Fitting a minibinder to HypA

The starting design is a 75-residue minibinder that lays a helix and a strand against its target, the hydrogenase maturation factor HypA.

Target sequence: MHEMSLMESVIEIVCETARQNGATRVKSVRLDVGVLSHVNPDALIFCYEAVRHGTVADSATLEINRIAGEGWCLDCGKTVALEERFGACPDCGRHRVQMTAGDELKIRDMEVI

Starting binder: GDDDDMNAVTRVFLALERRVNAAMRRGADEAEETAEVGGYEVEVRRRRSAPDDDDDDDGDDRRRRVADFTIRPID

Backbone model:
Amino acid sequence: MHEMSLMESVIEIVCETARQNGATRVKSVRLDVGVLSHVNPDALIFCYEAVRHGTVADSATLEINRIAGEGWCLDCGKTVALEERFGACPDCGRHRVQMTAGDELKIRDMEVI
Amino acid sequence: GDDDDMNAVTRVFLALERRVNAAMRRGADEAEETAEVGGYEVEVRRRRSAPDDDDDDDGDDRRRRVADFTIRPID
């Protein structure tokens, strides 16, 4: 997933959602970005500065928060925390953990006028 | 390419959002739609107050919550 294309899509969704709600300007956007994603938050911020120009989000602030990673441990039969995509289970130490959360991007909310 | 995939993701998200919003207008307290497109799973979910109540009850900032939009690579 390229950060520029992703940010372009995020801004288009934000702008269309604002339009559907009768808003004329977006003041803020809050994004959650998974720690296990291939997405660099600093790169997203850089892309945002380019993509927002000429849109109703041109003056909006962007807040990015990280989502914790989770995976199913095949040996323990339960969900465990993951700090990296192919990390070991913190309970048993084996590398038989299937990622189940933390690789997503989410638009949490936005503020409009 | 990736640009084409993300354009498809955007179109699907907006369609799912319309379906979720329609369910909320019919009185659901919570609605969720999912789809797969361009190698991604897209989820739209909305919950909270009645769908016909789109006021900004915190009132001072005109903050409006977007339906939770989640995108995840399938592989």

The binder's first helix runs along a target helix, with binder Phe13 against target Ile13. Its third strand pairs with a target strand through backbone hydrogen bonds, from binder Phe69 and Ile71 to target Ile107 and Leu105. The loop before that strand reaches target Asn21, Met110 and Glu111.

All structures and binding effects here are predicted by computation, not measured in a laboratory. Each mutant carries replacements in the binder and is compared with the parent, the best design so far, which stays in place unless a mutant beats it.

Problem: Helix residue Glu17 hydrogen-bonds to target Thr17, and strand residue Arg72 forms a salt bridge with target Asp103. Is there any binding benefit from Glu17Leu with Arg72Lys?

Solution: No predicted benefit, and no harm. Leucine rests on Thr17 and lysine on Asp103, without the hydrogen bond or the bridge, which suggests that neither is essential.

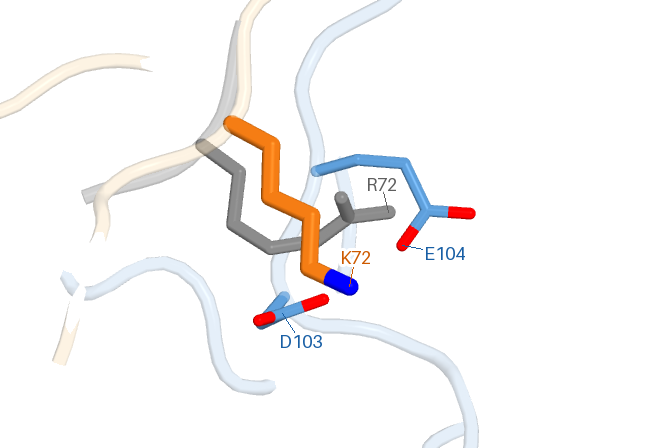
Arg72Lys is shown with the old side chain gray, the new one orange, and target Asp103 and Glu104 blue. In every panel, a dashed line is a polar contact in that particular model; a bond that most other predictions lack is treated as absent in the text.

Problem: In the helix, Met6 touches target Ser5, Leu6 and Ser9, while Thr10 hydrogen-bonds to Ser9. Is the Met6Asn, Thr10Tyr mutant a tighter or looser binder than the parent?

Solution: Neither; predicted affinity is about the same. Asparagine reaches only Ser5, while tyrosine covers target Ser9, Glu12 and Ile13. The ring's broader contact may offset the losses.

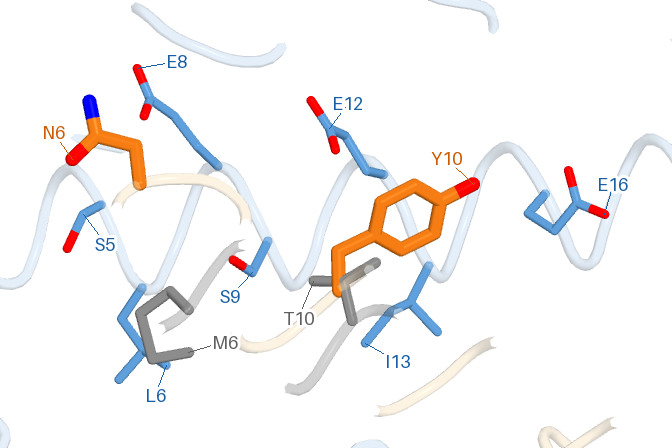
Thr10Tyr and Met6Asn face target Ser5, Ser9, Glu12 and Ile13.

Problem: Loop residue Arg63 forms salt bridges with target Asp109 and Glu111, and Glu17 bonds to target Thr17. How do Glu17Asp and Arg63Lys affect the thermodynamic favourability of binding?

Solution: It is essentially unaffected in the model. The shorter aspartate only grazes target Gln20, and lysine touches Glu111 without either bridge. Relief from repulsion by target Arg30 may compensate.

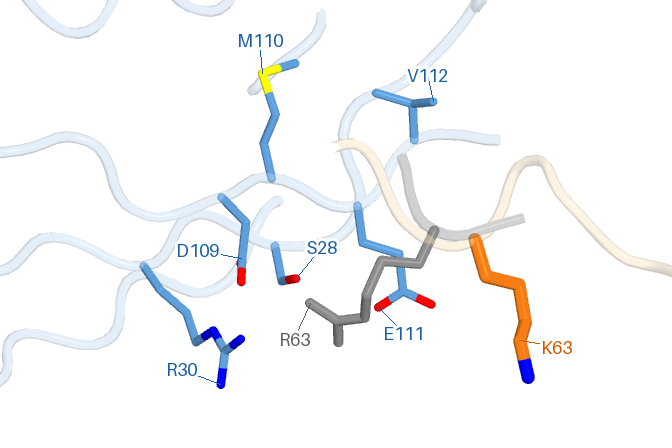
Arg63Lys appears with target Arg30, Asp109 and Glu111.

Problem: Glu17 and Arg63 start with those same partners. Is binding preserved, improved or reduced following Glu17Gln and Arg63Gln?

Solution: Preserved, by prediction. Gln17 keeps the bond to target Thr17, and Gln63 makes a backbone hydrogen bond with target Val112. Neither position appears to require a charge.

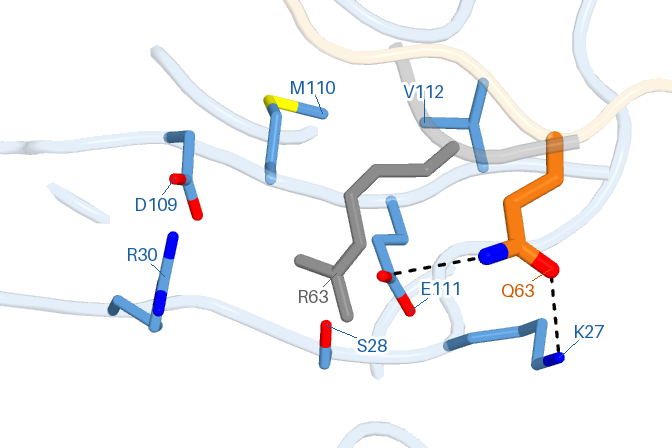
Arg63Gln appears with target Asp109, Glu111 and Val112.

Problem: On the pairing strand, Phe69 presses against target Ile13 and Ile107, and Ile71 against target Leu105. Are Phe69His and Ile71Val good or bad for binding?

Solution: Bad, the prediction says, and no reliable bound arrangement emerges. A more polar ring and a shorter side chain probably cover this hydrophobic surface less well, though their effects cannot be separated.

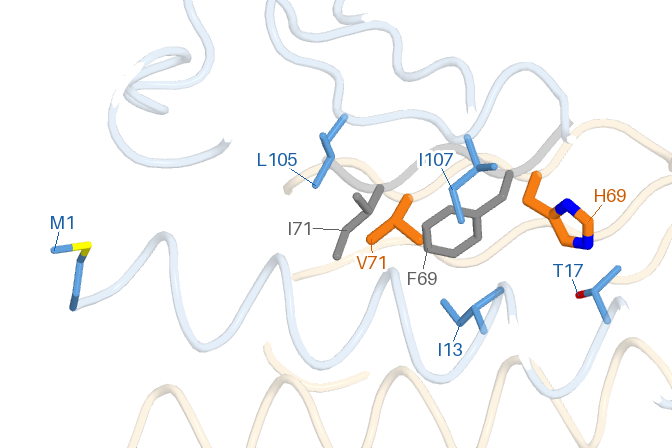
Phe69His and Ile71Val are drawn with target Ile13, Leu105 and Ile107.

Problem: Loop residue Asp61 skims target Glu111 and Val112, while Arg72 bridges to target Asp103 and touches Glu104. Does binding benefit from Asp61Glu with Arg72Asp?

Solution: No, the pair is a predicted liability. The binder's placement becomes uncertain. Since lysine is tolerated at 72, a plausible cause is repulsion between the new aspartate and the target's acidic loop.

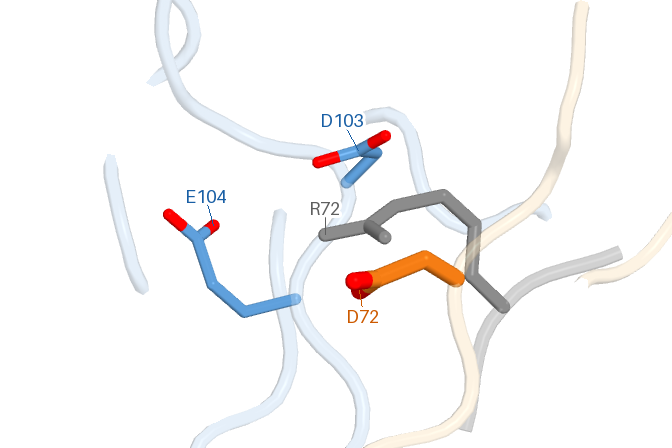
Arg72Asp is drawn with target Asp103 and Glu104.

Problem: Asp2, at the helix's start, hydrogen-bonds to target His2, and loop residue Val66 touches target Thr17 and Met110. Does the Asp2Glu, Val66Phe mutant bind more tightly or loosely than the parent?

Solution: More tightly, as modelled, and it becomes the parent. Glu2 touches His2 without the hydrogen bond. Phe66 keeps valine's contacts and adds target Asn21 and Val112, so the ring probably fills the space between the target's helix and strand better. Neither replacement is tested alone, however.

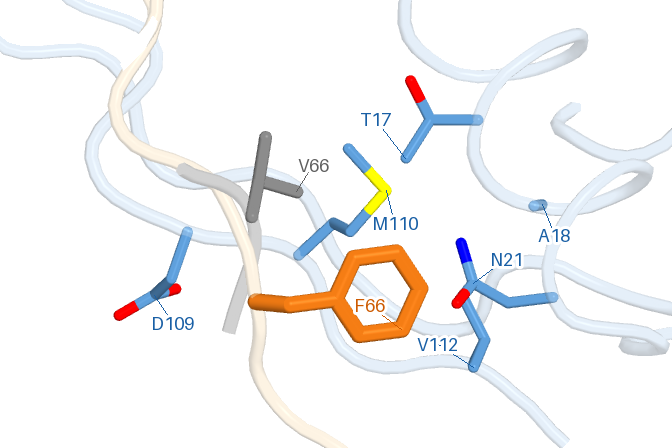
Val66Phe sits among target Thr17, Asn21, Met110 and Val112.

Problem: Helix residue Leu14 leans on target Glu16, and terminal Asp75 forms a salt bridge with target Arg85. How do Leu14Lys and Asp75Ala affect the favourability of binding?

Solution: It goes down in the model. Lysine keeps the Glu16 contact and bridges to target Glu12, while alanine lets go of Arg85. The new bridge may not repay the loss of the old one and of leucine's nonpolar bulk.

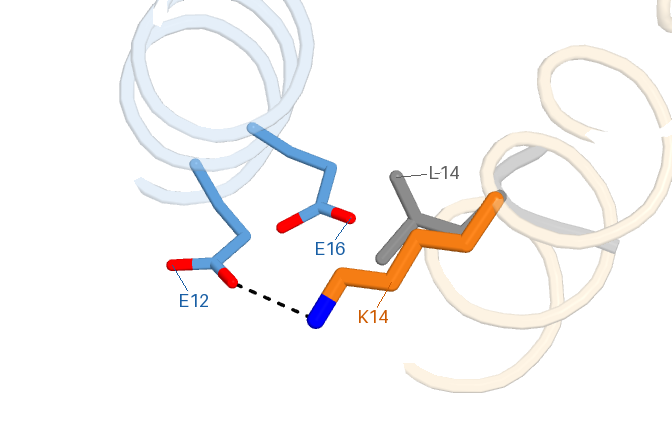
Leu14Lys faces target Glu12 and Glu16.

Problem: Loop residue Arg62 brushes target Val112 and Ile113, and Ile71 meets target Leu105 with both backbone and side chain. Is binding preserved, improved or reduced following Arg62Pro and Ile71Arg?

Solution: Predicted binding is greatly reduced, leaving no trustworthy structure of the complex. Arginine may put charge where the strand needs a hydrophobic group, and proline may distort the loop.

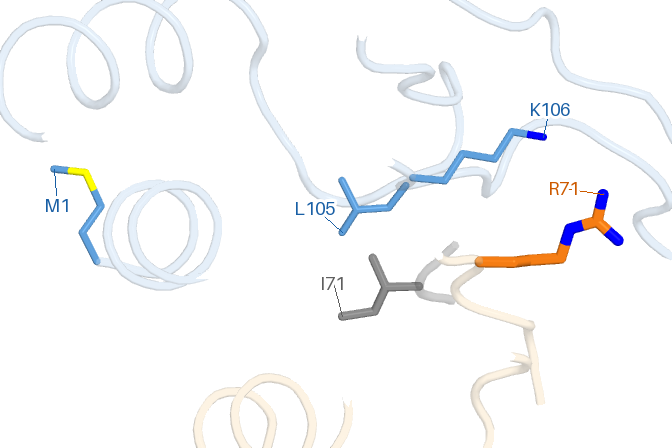
Ile71Arg is drawn with target Met1, Leu105 and Lys106.

Problem: Glu2 touches target His2, while Thr10 bonds to target Ser9 and rests on Glu12. Good or bad for binding: Glu2Ser with Thr10Asn?

Solution: Very bad, by prediction. The model cannot settle on a placement, so no contacts explain the result. Asparagine's poor fit to helices is one possibility.

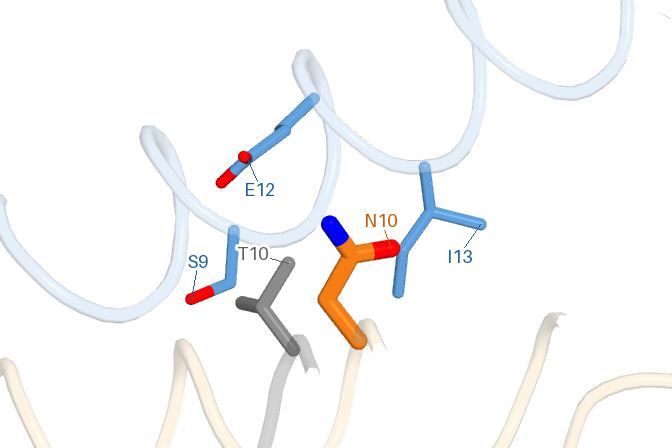
Thr10Asn is drawn with target Ser9, Glu12 and Ile13.

Problem: In this parent, Phe69 contacts target Ile13, Thr17 and Ile107, and Ile71 contacts target Leu105. Is there any benefit from Phe69Ala with Ile71Ala?

Solution: None; they are a severe predicted liability, and the bound geometry is unresolved. Alanine can still make backbone hydrogen bonds, so the strand probably depends on hydrophobic bulk too.

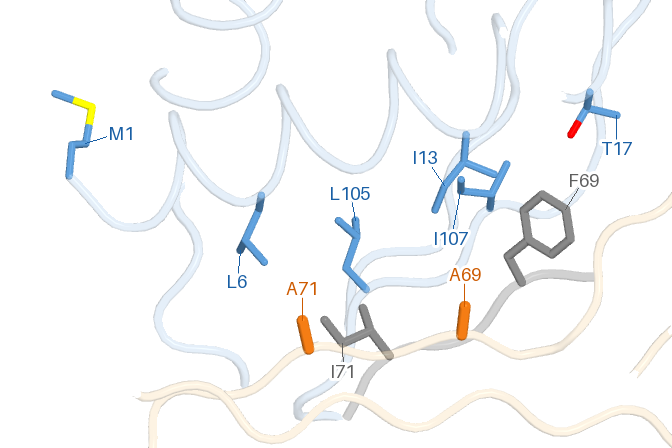
Phe69Ala and Ile71Ala are drawn with target Ile13, Thr17, Leu105 and Ile107.

Problem: Loop residue Asp58 has no lasting target contact, and strand residue Asp68 now only grazes target Ile107 and Arg108. Is the Asp58Thr, Asp68Glu mutant tighter or looser than the parent?

Solution: Much tighter, as computed, and it becomes the parent. Glu68 lies against Arg108 and bridges to target Lys106, as Asp68 does in the starting design, and binder Thr70 also meets Lys106. Glutamate's extra reach likely suits this basic patch. Thr58 stays clear of the target, though it may contribute indirectly.

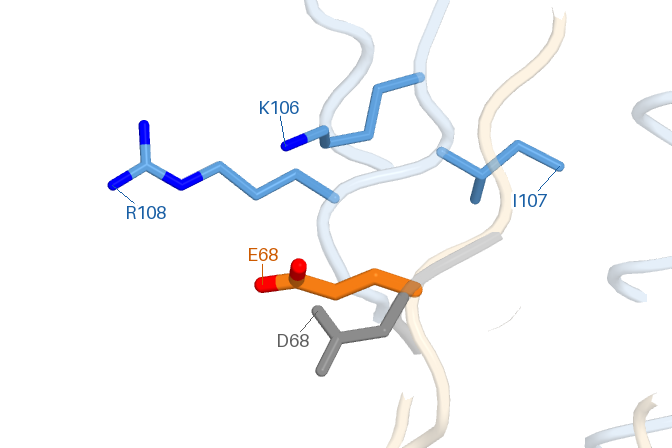
Asp68Glu lies beside target Lys106, Ile107 and Arg108.

Problem: Glu36, on the first strand, has no regular target partner, and Asp75 now just brushes target Arg85. How do Glu36Thr and Asp75Gln affect the favourability of binding?

Solution: It is predicted to stay about level. Thr36 finds no partner, and Gln75 only skims target Arg85, Met99 and Asp103, probably too lightly to matter.

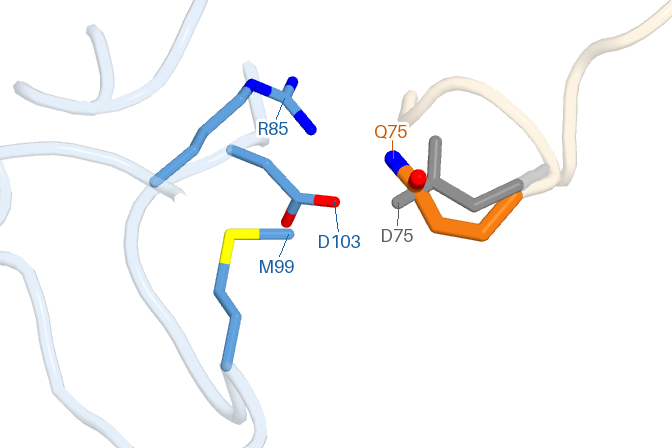
Asp75Gln appears with target Arg85, Met99 and Asp103.

Problem: Glu32, also on the first strand, lies outside the interface, and Asp75 again brushes target Arg85. Is binding preserved, improved or reduced following Glu32Thr and Asp75Gln?

Solution: Preserved, in the model. Thr32 remains uninvolved and Gln75 hardly reaches Arg85, again suggesting that this parent does not need the terminal aspartate.

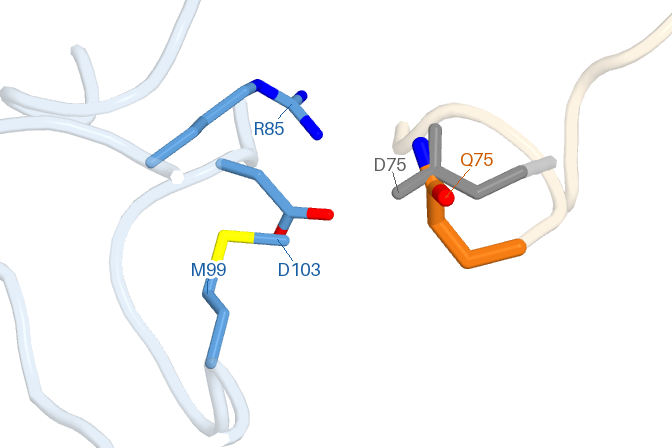
Asp75Gln is shown in this mutant with target Arg85, Met99 and Asp103.

Problem: Leu14 now touches target Ile13 and Glu16, while Tyr40, on the second strand, has no stable contact. Are Leu14Arg and Tyr40Leu good or bad for binding?

Solution: Very bad, as predicted. Arginine bridges to Glu16 but leaves Ile13, Leu40 grazes target Met1, and binder Met6 and Thr10 lose their hydrogen bonds to target Ser9. As with lysine, a salt bridge at 14 seems a poor trade for leucine, although Tyr40Leu may share the blame.

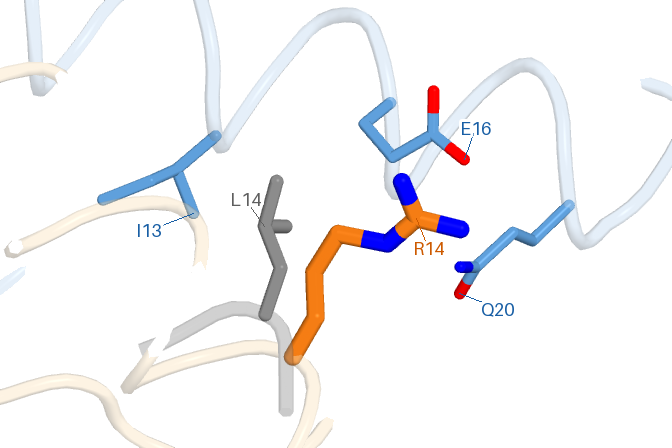
Leu14Arg faces target Ile13, Glu16 and Gln20.

Problem: Ser49 and Asp56 sit in the binder's long loop without consistently touching the target. Is there any benefit from Ser49Pro with Asp56Glu?

Solution: Neither benefit nor harm is predicted. The new residues also stay off the interface, which probably explains the tolerance.

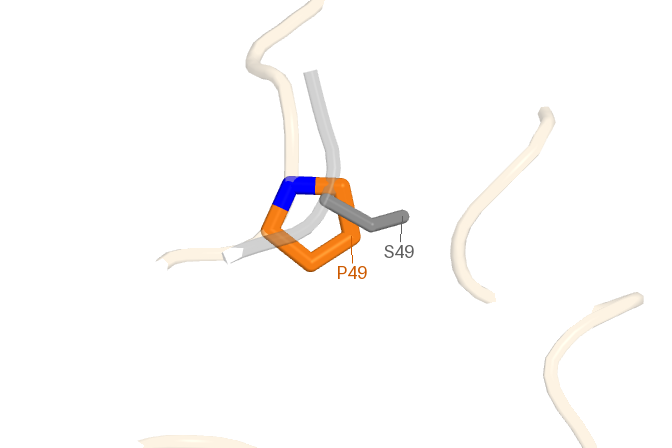
Ser49Pro is shown with no target residue near enough to draw.

Problem: Phe66 nestles among target Thr17, Asn21, Met110 and Val112, and strand residue Pro73 skims target Arg85 and Asp103. Is the Phe66Val, Pro73Glu mutant tighter or looser than the parent?

Solution: Far looser, by prediction. Valine retains only Thr17, Glu73 scarcely meets target His38, and binder Glu17 loses its hydrogen bond. This supports a role for the ring at 66, though removing proline could also matter.

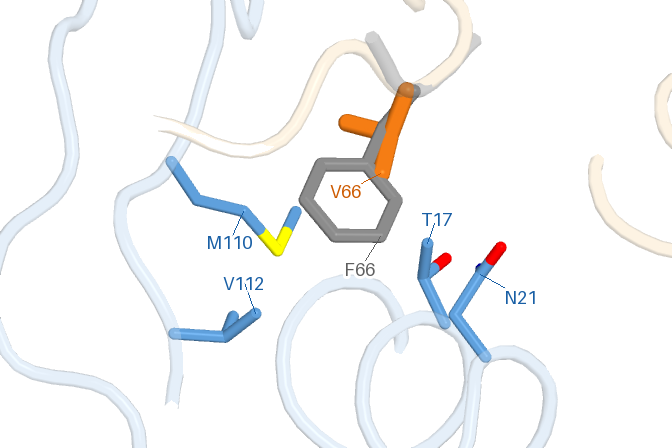
Phe66Val appears with target Thr17, Asn21, Met110 and Val112.

Problem: Thr10 bonds to target Ser9, while Arg63 bonds to target Ser28 and bridges to Asp109 and Glu111. How do Thr10Met and Arg63Asn affect the favourability of binding?

Solution: It falls sharply in the model. Methionine touches target Glu12 and Ile13, Asn63 makes a backbone bond with target Val112, and binder Arg72 loses its salt bridge. Similar losses are tolerated in earlier mutants, so the contacts do not fully explain this drop.

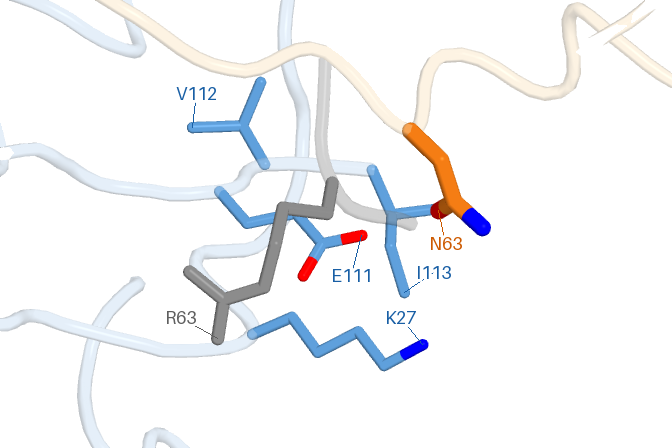
Arg63Asn appears with target Lys27, Glu111 and Val112, with the old binder overlaid on the new pose.

Problem: Glu17 bonds to target Thr17, and Phe66 touches target Thr17, Asn21, Met110 and Val112. Is binding preserved, improved or reduced following Glu17Arg and Phe66Trp?

Solution: Greatly reduced, as computed. Arginine rests on Thr17 and bonds to target Gln20, tryptophan misses Val112, and binder Glu68 and Thr70 lose packing against the target strand. The larger ring may fit poorly, or arginine may be less welcome at 17 than the other residues tried there.

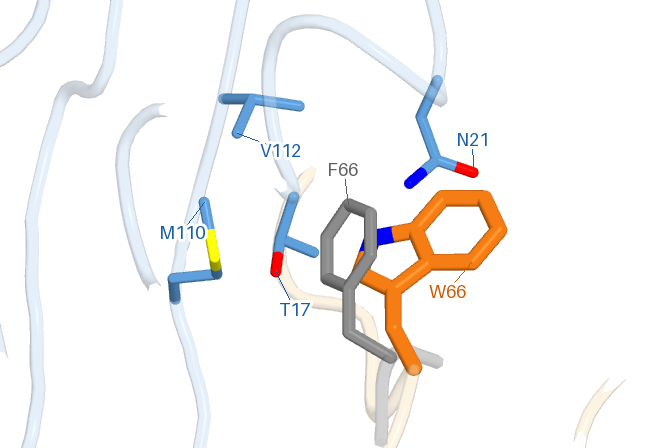
Phe66Trp appears with target Thr17, Asn21, Met110 and Val112.

The best design overall carries Asp2Glu, Asp58Thr, Val66Phe and Asp68Glu, and is predicted to bind far better than the starting design.

Final binder: GEDDDMNAVTRVFLALERRVNAAMRRGADEAEETAEVGGYEVEVRRRRSAPDDDDDDTGDDRRRRFAEFTIRPID

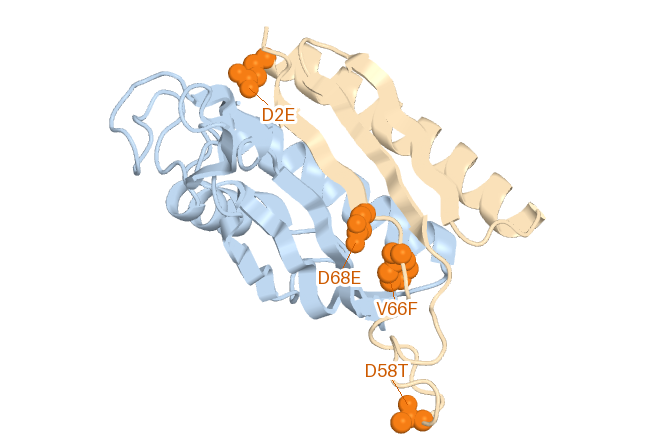
The final complex shows the target in pale blue and the binder in pale orange, with side chains that differ from the start as orange spheres.

The predictions favor a binder that pairs with HypA's strand and covers the hydrophobic surface beside it, with phenylalanine at binder position 69 and isoleucine at 71. They favor phenylalanine at 66, reaching target Met110 and Val112, and glutamate at 68, reaching target Lys106 and Arg108. Along the binder's helix, the best design keeps Thr10 bonded to target Ser9, and nonpolar Leu14 and Phe13 (never varied) against target Ile13. Because the replacements come in pairs, each preference is an inference.

Binder positions 17 and 63 accept several side chains, 72 accepts either arginine or lysine, and sites away from the interface are mostly forgiving. The predictions argue against small or polar residues at 69 and 71, positive charge at 14, negative charge at 72, and asparagine or methionine at 10. At 66, they favor keeping phenylalanine over either shrinking it to valine or enlarging it to tryptophan.